# Reshaping a nanobody against an Aliarcobacter receiver domain

The surface this nanobody covered was largely helical, with an acidic stretch lying beside a group of aromatic side chains. It belongs to a cyclic-phosphate processing receiver domain-containing protein from Aliarcobacter. All structures and binding effects described here were computed by a structure prediction model, not measured in a laboratory.

Target sequence: MKNKLYLDDVRKLPDDSYFLVRSYEEAVNHVKENGIPSFISFDHDLGLDENNQLAKTGFDFAKWLVEMDIDNIFLFPKNFSFYVHSSNSVGKENIHSYLTNYLKFKNTK

Starting nanobody: QVQLVESGGGLVQAGGSLRLSCAASGSIDSAPIYGWYRQAPGKQRELVAAISAKGNAKYADSVKGRFTLSRDNAKNTVYLQMNSLKPEDTAVYYCNVFLSGIYWGQGTQVTVSS

The two are predicted to dock like this:
């Protein structure tokens, strides 16, 4: 059974069906250990890193996932779907457009 | 920033070939993912080919086996070799070196006559 992933640096989980990751690095490590989940809910803004610089974003994670799929390292499951729960309208649109365009493009249909 | 110059489009008969180029210049910190998109009249822009920093490429089913994407990281340039062209391939073709921002270049027109 594929897991649901929730990427957010501060929010509580919406329910207990999600695995929570609090950073880009945690999300990447989750995928390295478990593969790409069947569902991911993305935030865009993930706060500051350990050096008080802007952390890598949910968009950076979306880009990383696509690169992994192109390189055949970690593949999107056939029934992969996602949601973007970010209040950052530009970040939300970037993630949504990027993944929607990529998923239409790949031959999982 | 980054400037993208698409070239190599034109008018070709069905079954013919064209080679598109996309030269990227400006502040490029690494070898990014490149994508080729196309937009036919009255249709939404669609991604048809993408190539990773490592040089691995994926293609839309509609162009698989006919289009080949390659890159020259030293020149920050990607090439789309389009063979066995069909009238359905008629579109303006755009490249994009990353997905930050909303800006697109002028594109290059490909017209395939039957």
């Amino acid at each position: 059974m594929k897991n649901k992933l929730y990427l957010d640096d501060v929010r509580k989980l919406p329910d207990d069906s999600y695995f929570l990751v609090r950073s880009y690095e945690e999300a990447v490590n989750h995928v390295k250990e478990n593969g790409i989940p069947s569902f991911i809910s993305f935030d865009h803004d993930l706060g500051l890193d350990e050096n008080n610089q802007l952390a890598k974003t949910g968009f950076d994670f979306a880009k990383w996932l696509v690169e992994m799929d192109i390189d055949n390292i970690f593949l999107f499951p056939k029934n992969f779907s996602f949601y973007v729960h970010s209040s950052n309208s530009v970040g939300k649109e970037n993630i949504h457009s990027y993944l929607t365009n990529y998923l239409k493009f790949k031959n999982t249909k | 920033q980054v400037q993208l110059v698409e070239s190599g489009g034109g008018l070709v008969q069905a079954g013919g070939s064209l080679r598109l180029s996309c030269a990227a210049s400006g502040s490029i910190d690494s070898a990014p993912i490149y994508g080729w998109y196309r937009q036919a009249p009255g249709k939404q822009r669609e991604l048809v080919a993408a190539i990773s920093a490592k040089g691995n490429a994926k293609y839309a089913d509609s162009v698989k086996g006919r289009f080949t994407l390659s890159r020259d990281n030293a020149k920050n340039t990607v090439y789309l070799q389009m063979n066995s062209l069909k009238p359905e391939d008629t579109a303006v073709y755009y490249c994009n070196v990353f997905l930050s921002g909303i800006y697109w270049g002028q594109g290059t027109q490909v017209t395939v006559s039957s």

Residues are numbered sequentially along each chain, not by an antibody scheme. At the start, the binder's I33, in CDR1, lay against target E67 and I70. In CDR2, S52 and N56 hydrogen-bonded to target D71, while K58 formed a salt bridge with target D69. Binder L47, A50 and A60 covered target F105, and L99 in CDR3 met target Y98. Each mutant was made from the best design so far and compared with it.

## 1. Binder positions 52, 54 and 59

The CDR2 mutations S52->I, K54->D and Y59->D had a strongly negative predicted effect, and the model could not place the nanobody with confidence. S52 had rested on target I70 and bonded to D71, which isoleucine has no hydroxyl to do. The new D54 may also have been repelled by target D71. Binder Y59 had only grazed target F105.

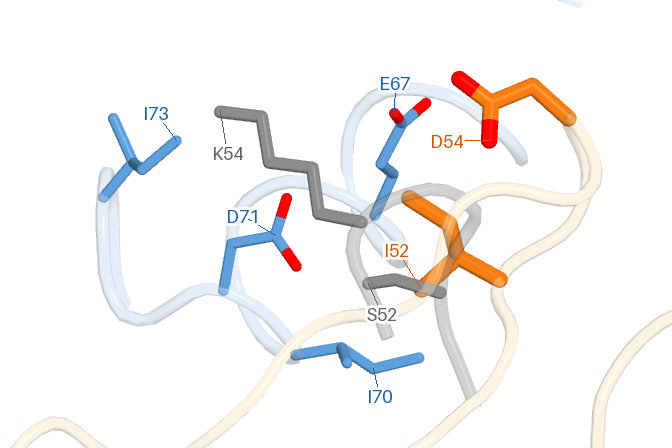
S52->I and K54->D near target E67, I70, D71 and I73, with old side chains in gray, new ones in orange and target residues in blue. Only one of the repeated predictions is pictured each time, with dashes for its possible hydrogen bonds; the description keeps to bonds found in a majority of the models.

## 2. Binder positions 52, 59 and 99

With S52->G, Y59->H and L99->I, the mutant scored below the starting design. Glycine lost the hydrogen bond to target D71 and hardly reached I70, I99 drew back from target Y98, and H59 remained peripheral. Binder K58 also lost its salt bridge with target D69. New contacts from binder P32 and F98 apparently did not compensate.

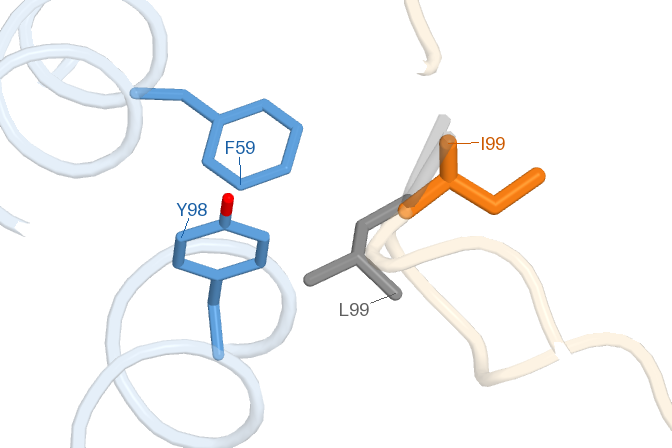
L99->I beside target F59 and Y98.

## 3. Binder positions 52, 59 and 99

The combination S52->L, Y59->I and L99->K was predicted to weaken binding greatly and gave no reliable binding arrangement. Leucine replaced the hydroxyl facing target D71 with hydrophobic bulk, while lysine put a charge where L99 had met the ring of target Y98. Either could have contributed.

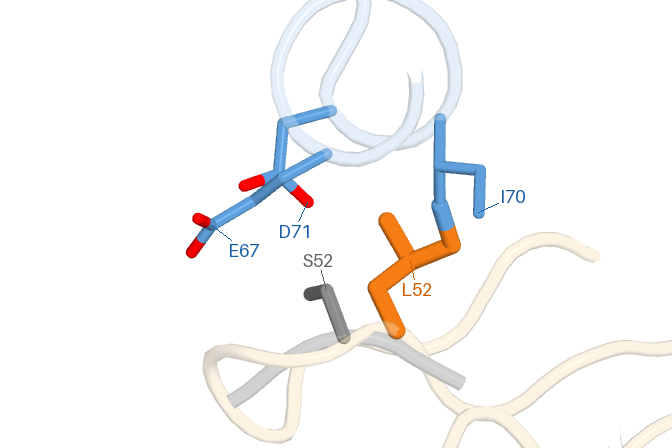
S52->L near target E67, I70 and D71.

## 4. Binder positions 33, 52 and 56

A mutant carrying I33->W, S52->K and N56->T scored far below the starting design, with no dependable docking. It altered both residues that bonded to target D71 and put a large ring where I33 had fitted against target E67 and I70. Lysine might seem suited to an acidic surface, but there may have been too little room at position 52.

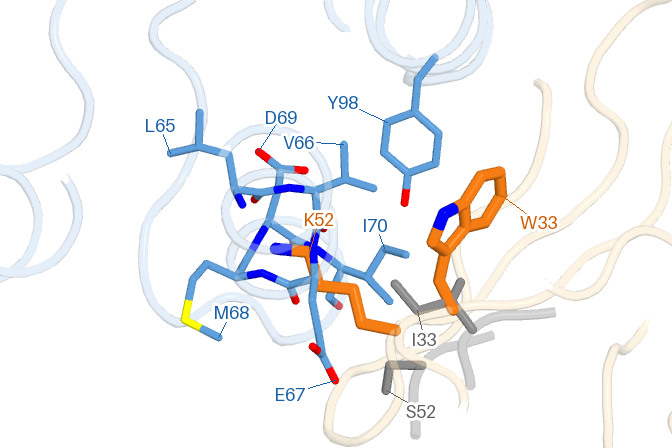
I33->W and S52->K, laid onto the earlier design's pose, beside the target stretch from L65 to I70 and target Y98.

## 5. Binder positions 29, 54 and 100

For D29->S, K54->S and S100->R, the predicted effect was negative. S54 gained a hydrogen bond to target D71, which lysine had only brushed, and binder F98 reached target Y98. Positions 29 and 100 made no lasting contact before or after. The contacts did not explain the decline, though losing a positive charge near target D71 may have mattered.

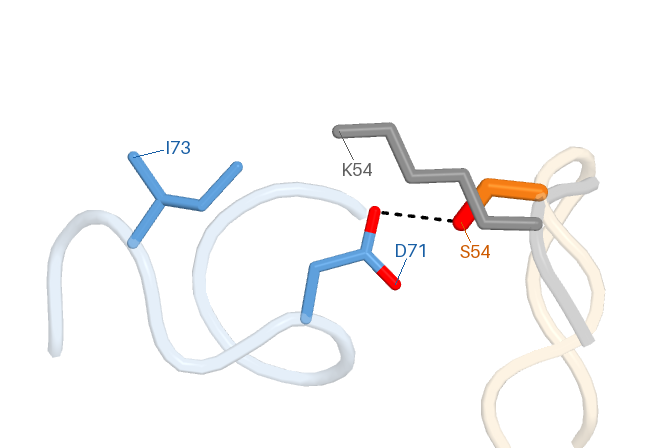
K54->S next to target D71 and I73.

## 6. Binder positions 33, 58 and 99

Together, I33->P, K58->Y and L99->R were predicted to weaken binding severely, leaving the nanobody's placement uncertain. K58 had bonded to the side chain and backbone of target D69 and to N72, while lying across I70 and F105. Tyrosine cannot form that salt bridge. The other mutations replaced hydrophobic contact residues, so the loss could not be assigned to one site.

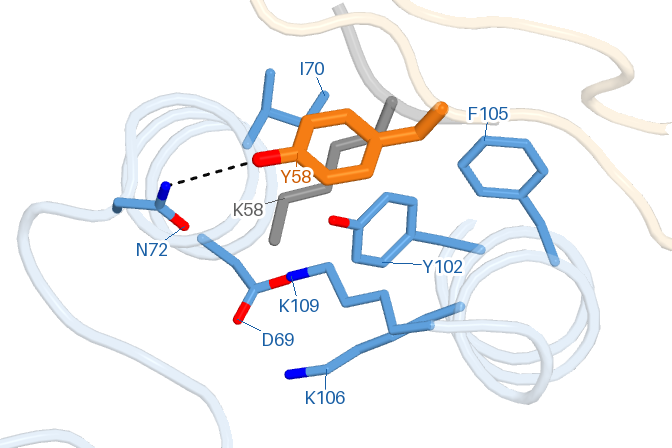
K58->Y among target D69, I70, N72, Y102, F105 and K106.

## 7. Binder positions 33 and 52

The pair I33->R and S52->E scored far below the starting design, and no trustworthy complex emerged. Both added charge where the old residues had contacted hydrophobic target I70. Glutamate also put an acid in place of the hydroxyl bonded to target D71, a likely source of repulsion.

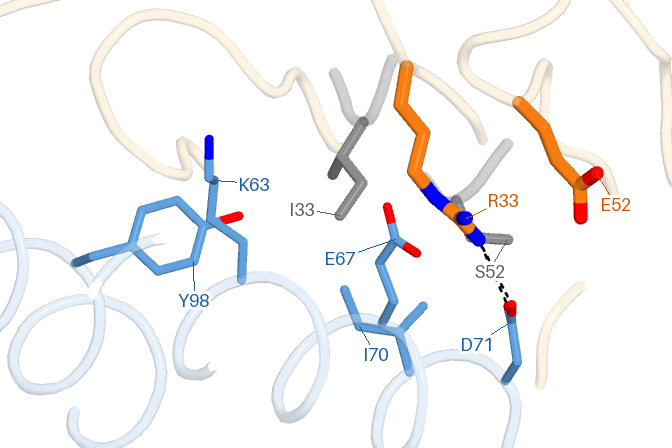
I33->R and S52->E near target K63, E67, I70, D71 and Y98.

## 8. Binder positions 98, 99 and 102

In CDR3, F98->M, L99->Y and I102->Q were predicted to strengthen binding. Binder F98 had lacked a steady contact, but M98 settled against target Y98, perhaps helped by its flexibility. Position 99 moved from that tyrosine to target K63, whose long side chain can support an aromatic ring. Position 102 still had no consistent partner. All three mutations were carried forward.

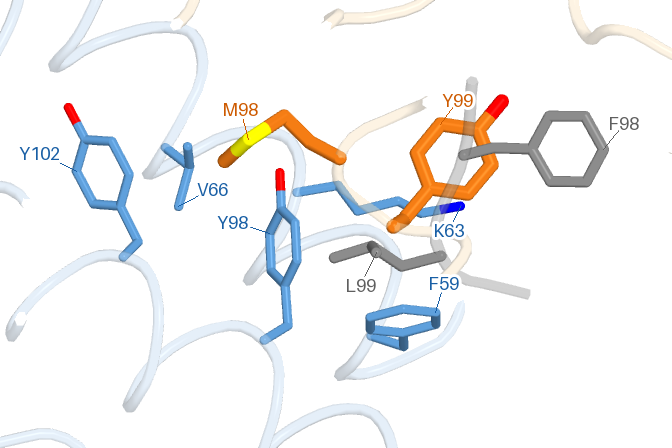
L99->Y and F98->M near target F59, K63, V66, Y98 and Y102.

## 9. Binder positions 54 and 100

Adding K54->R and S100->R had a positive predicted effect, and both were kept. Where lysine had skimmed target D71, R54 lay against it and formed a salt bridge, a pairing suited to arginine's broad, charged tip. R100 only brushed target F59. Elsewhere, binder I33, Y37 and L47 gained contacts with target K63, N101 and Y102, respectively. S100->R had also appeared in the lower-scoring mutant 5, which made R54 the likelier contributor without proving it.

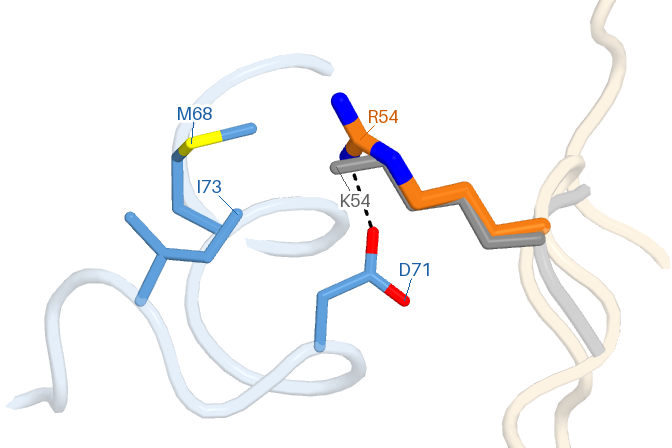
K54->R beside target M68, D71 and I73.

## 10. Binder positions 31, 54 and 98

The mutant with A31->L, R54->K and M98->E scored below the best design so far. Position 31, in CDR1, lost a backbone hydrogen bond to target K63. K54 touched target D71 without the salt bridge. E98 kept methionine's contacts with target K63 and Y98 but lost F59, plausibly because a carboxylate suits that ring poorly. A hydrogen bond that binder Q102 had by then made with target S97 also disappeared.

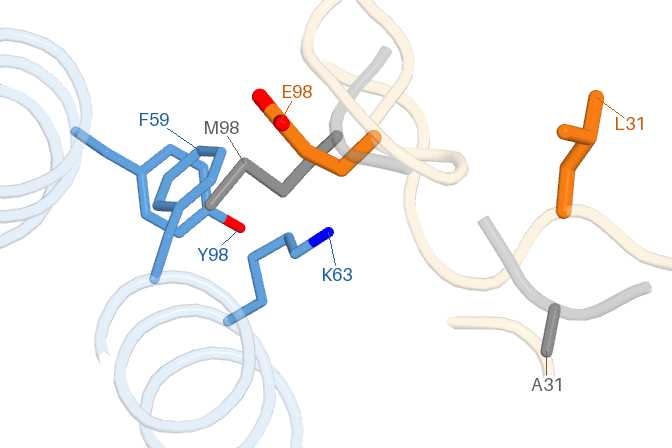
M98->E and A31->L near target F59, K63 and Y98.

## 11. Binder positions 33 and 101

For I33->L and G101->I, the predicted effect was strongly negative. L33 kept the contact with target E67 but exchanged K63 for I70. Position 101 remained at the fringe of target F59, and binder Q102 lost its bond to target S97. These modest shifts did not fully explain so large a drop, although replacing glycine may have restricted the shape of CDR3.

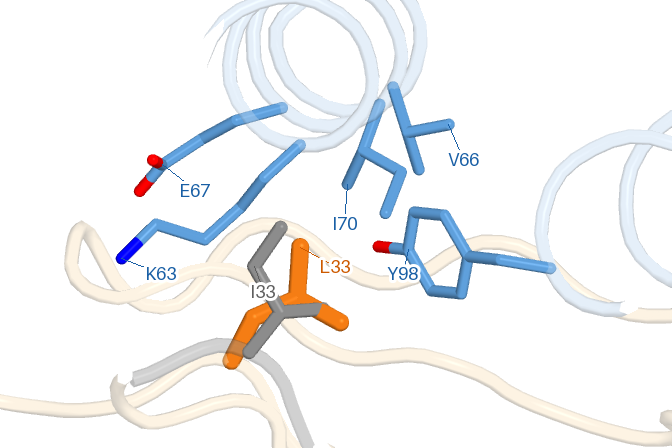
I33->L among target K63, V66, E67, I70 and Y98.

## 12. Binder positions 54 and 59

R54->Y with Y59->D was predicted to weaken binding. The uncharged tyrosine gave up the salt bridge with target D71 and only skirted that residue and E67. Binder position 59 stayed marginal to target F105, so the lost charge pair was the more evident explanation.

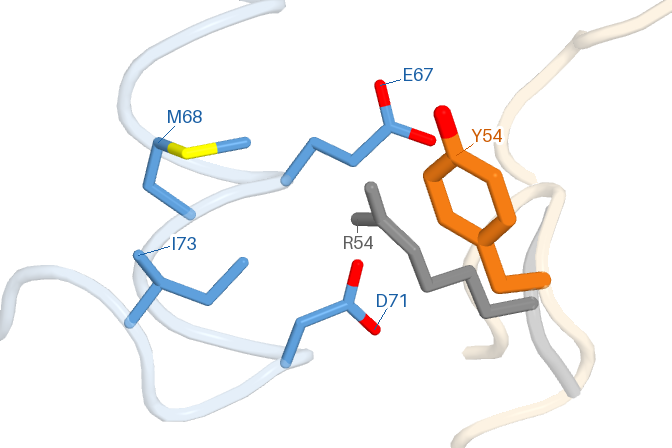
R54->Y near target E67, M68, D71 and I73.

## 13. Binder positions 53, 54 and 100

Combining A53->S, R54->K and R100->S gave a mutant that scored far below the best design so far. Alanine had scarcely met target E67, whereas S53 bonded to it through both backbone and side chain. However, the salt bridge to target D71 vanished, as did the light touch of position 100 on target F59. The contacts that binder I33, Y37 and L47 had gained in mutant 9 went too, though I33 picked up target V66 and I70. Removing both arginines probably outweighed the new bonds.

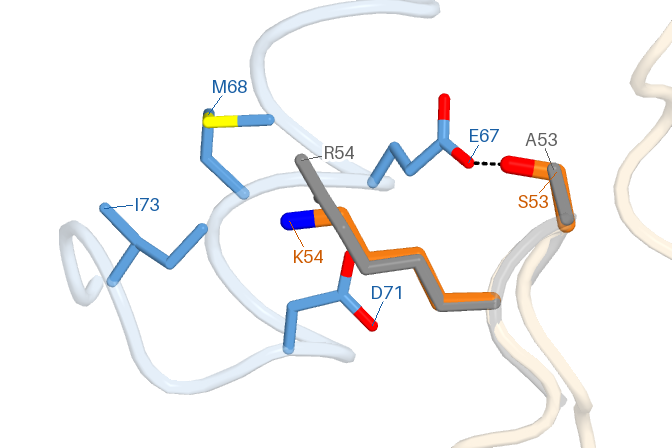
R54->K and A53->S beside target E67, M68, D71 and I73.

## 14. Binder positions 31, 32 and 53

The predicted effect of A31->D, P32->G and A53->S was positive, and all three were carried forward. S53 again bonded to target E67, this time with both arginines present. D31 preserved the backbone bond to target K63 and placed a complementary charge nearby. G32, like proline, made no steady contact but may have let CDR1 relax. Binder I33, S52 and M98 gained contacts with target V66, E67 and A62, respectively. No mutant separated the three contributions.

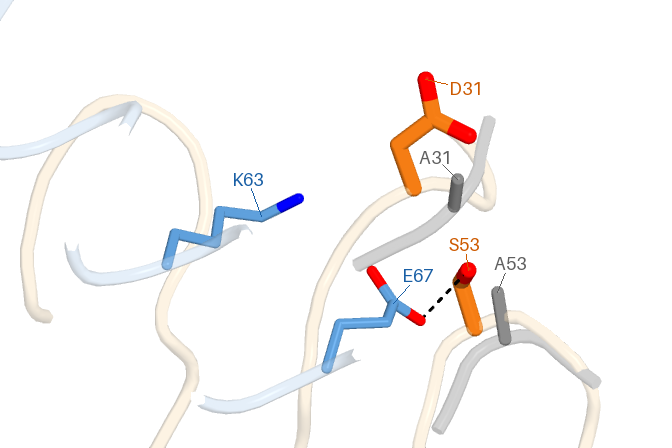
A31->D and A53->S near target K63 and E67.

## 15. Binder positions 31, 98 and 101

With D31->F, M98->Y and G101->V, binding was predicted to weaken. F31 lost the backbone bond to target K63, as leucine had. The binder's new tyrosine bonded to target D60 but gave up methionine's contacts with target A62 and Y98. V101 no longer reached target F59, and the bond from binder Q102 to target S97 was lost, as with the earlier replacement of G101.

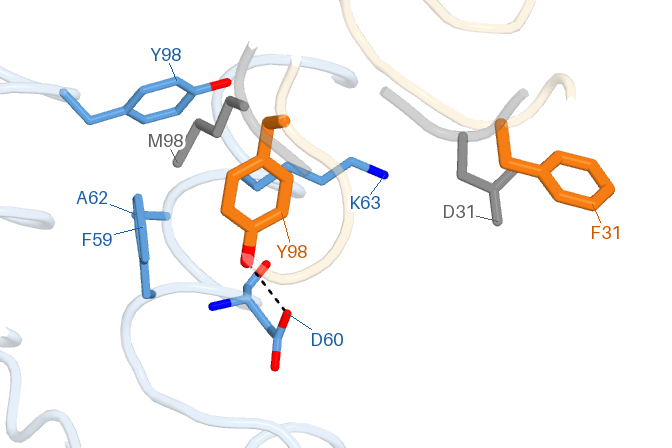
M98->Y and D31->F near target F59, D60, A62, K63 and Y98.

## 16. Binder positions 56 and 59

N56->S with Y59->H had an essentially neutral predicted effect, and neither was adopted. Serine preserved the hydrogen bond to target D71 and added contact with I70, suggesting that either small polar residue could serve. H59, like tyrosine, only grazed target F105.

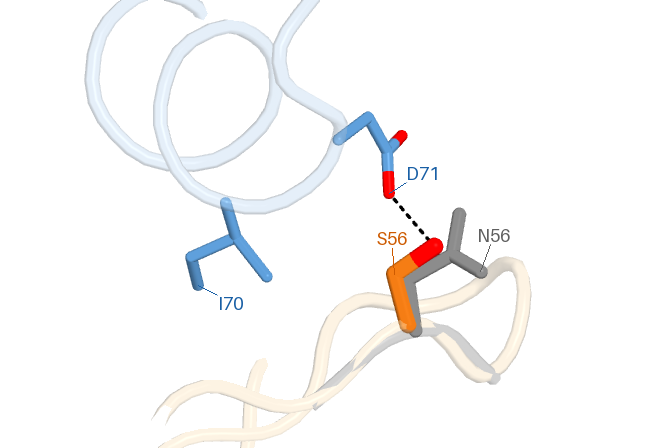
N56->S beside target I70 and D71.

## The resulting design

Mutant 14 was the best overall, scoring far above the starting nanobody with a confidently predicted interface. It carried A31->D, P32->G, A53->S, K54->R, F98->M, L99->Y, S100->R and I102->Q.

Final nanobody: QVQLVESGGGLVQAGGSLRLSCAASGSIDSDGIYGWYRQAPGKQRELVAAISSRGNAKYADSVKGRFTLSRDNAKNTVYLQMNSLKPEDTAVYYCNVMYRGQYWGQGTQVTVSS

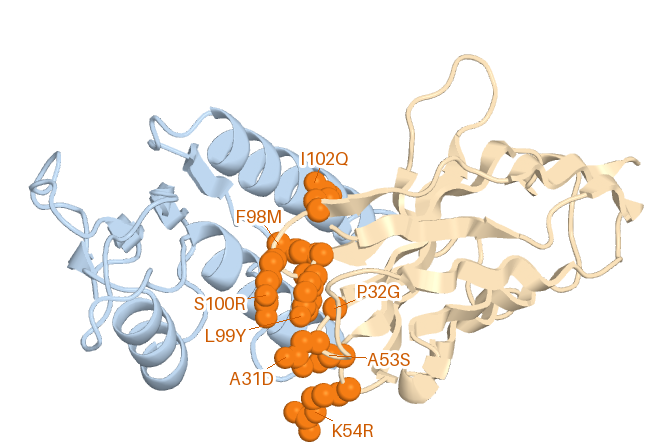
The whole final complex, with the target in pale blue, the binder in pale orange and side chains that differ from the start as orange spheres.

## What this target wants from a binder

On the acidic stretch, the predictions favored compact hydrogen-bonding residues: binder S52 and either asparagine or serine at 56 for target D71, S53 for target E67, and K58 as the counter-charge to target D69. They also favored arginine at 54, although its salt bridge was not among the final model's main contacts.

Hydrophobic contacts came from binder I33 on target K63, V66 and E67, flexible M98 on target F59, A62, K63 and Y98, and framework L47 and A60 on target F105. Binder D31 and Q102 added hydrogen bonds to target K63 and S97.

The predictions argued against replacing binder S52, I33 or G101, putting large hydrophobic residues at 31, or placing acids near target D71. Because every mutant combined mutations, these preferences remain inferences.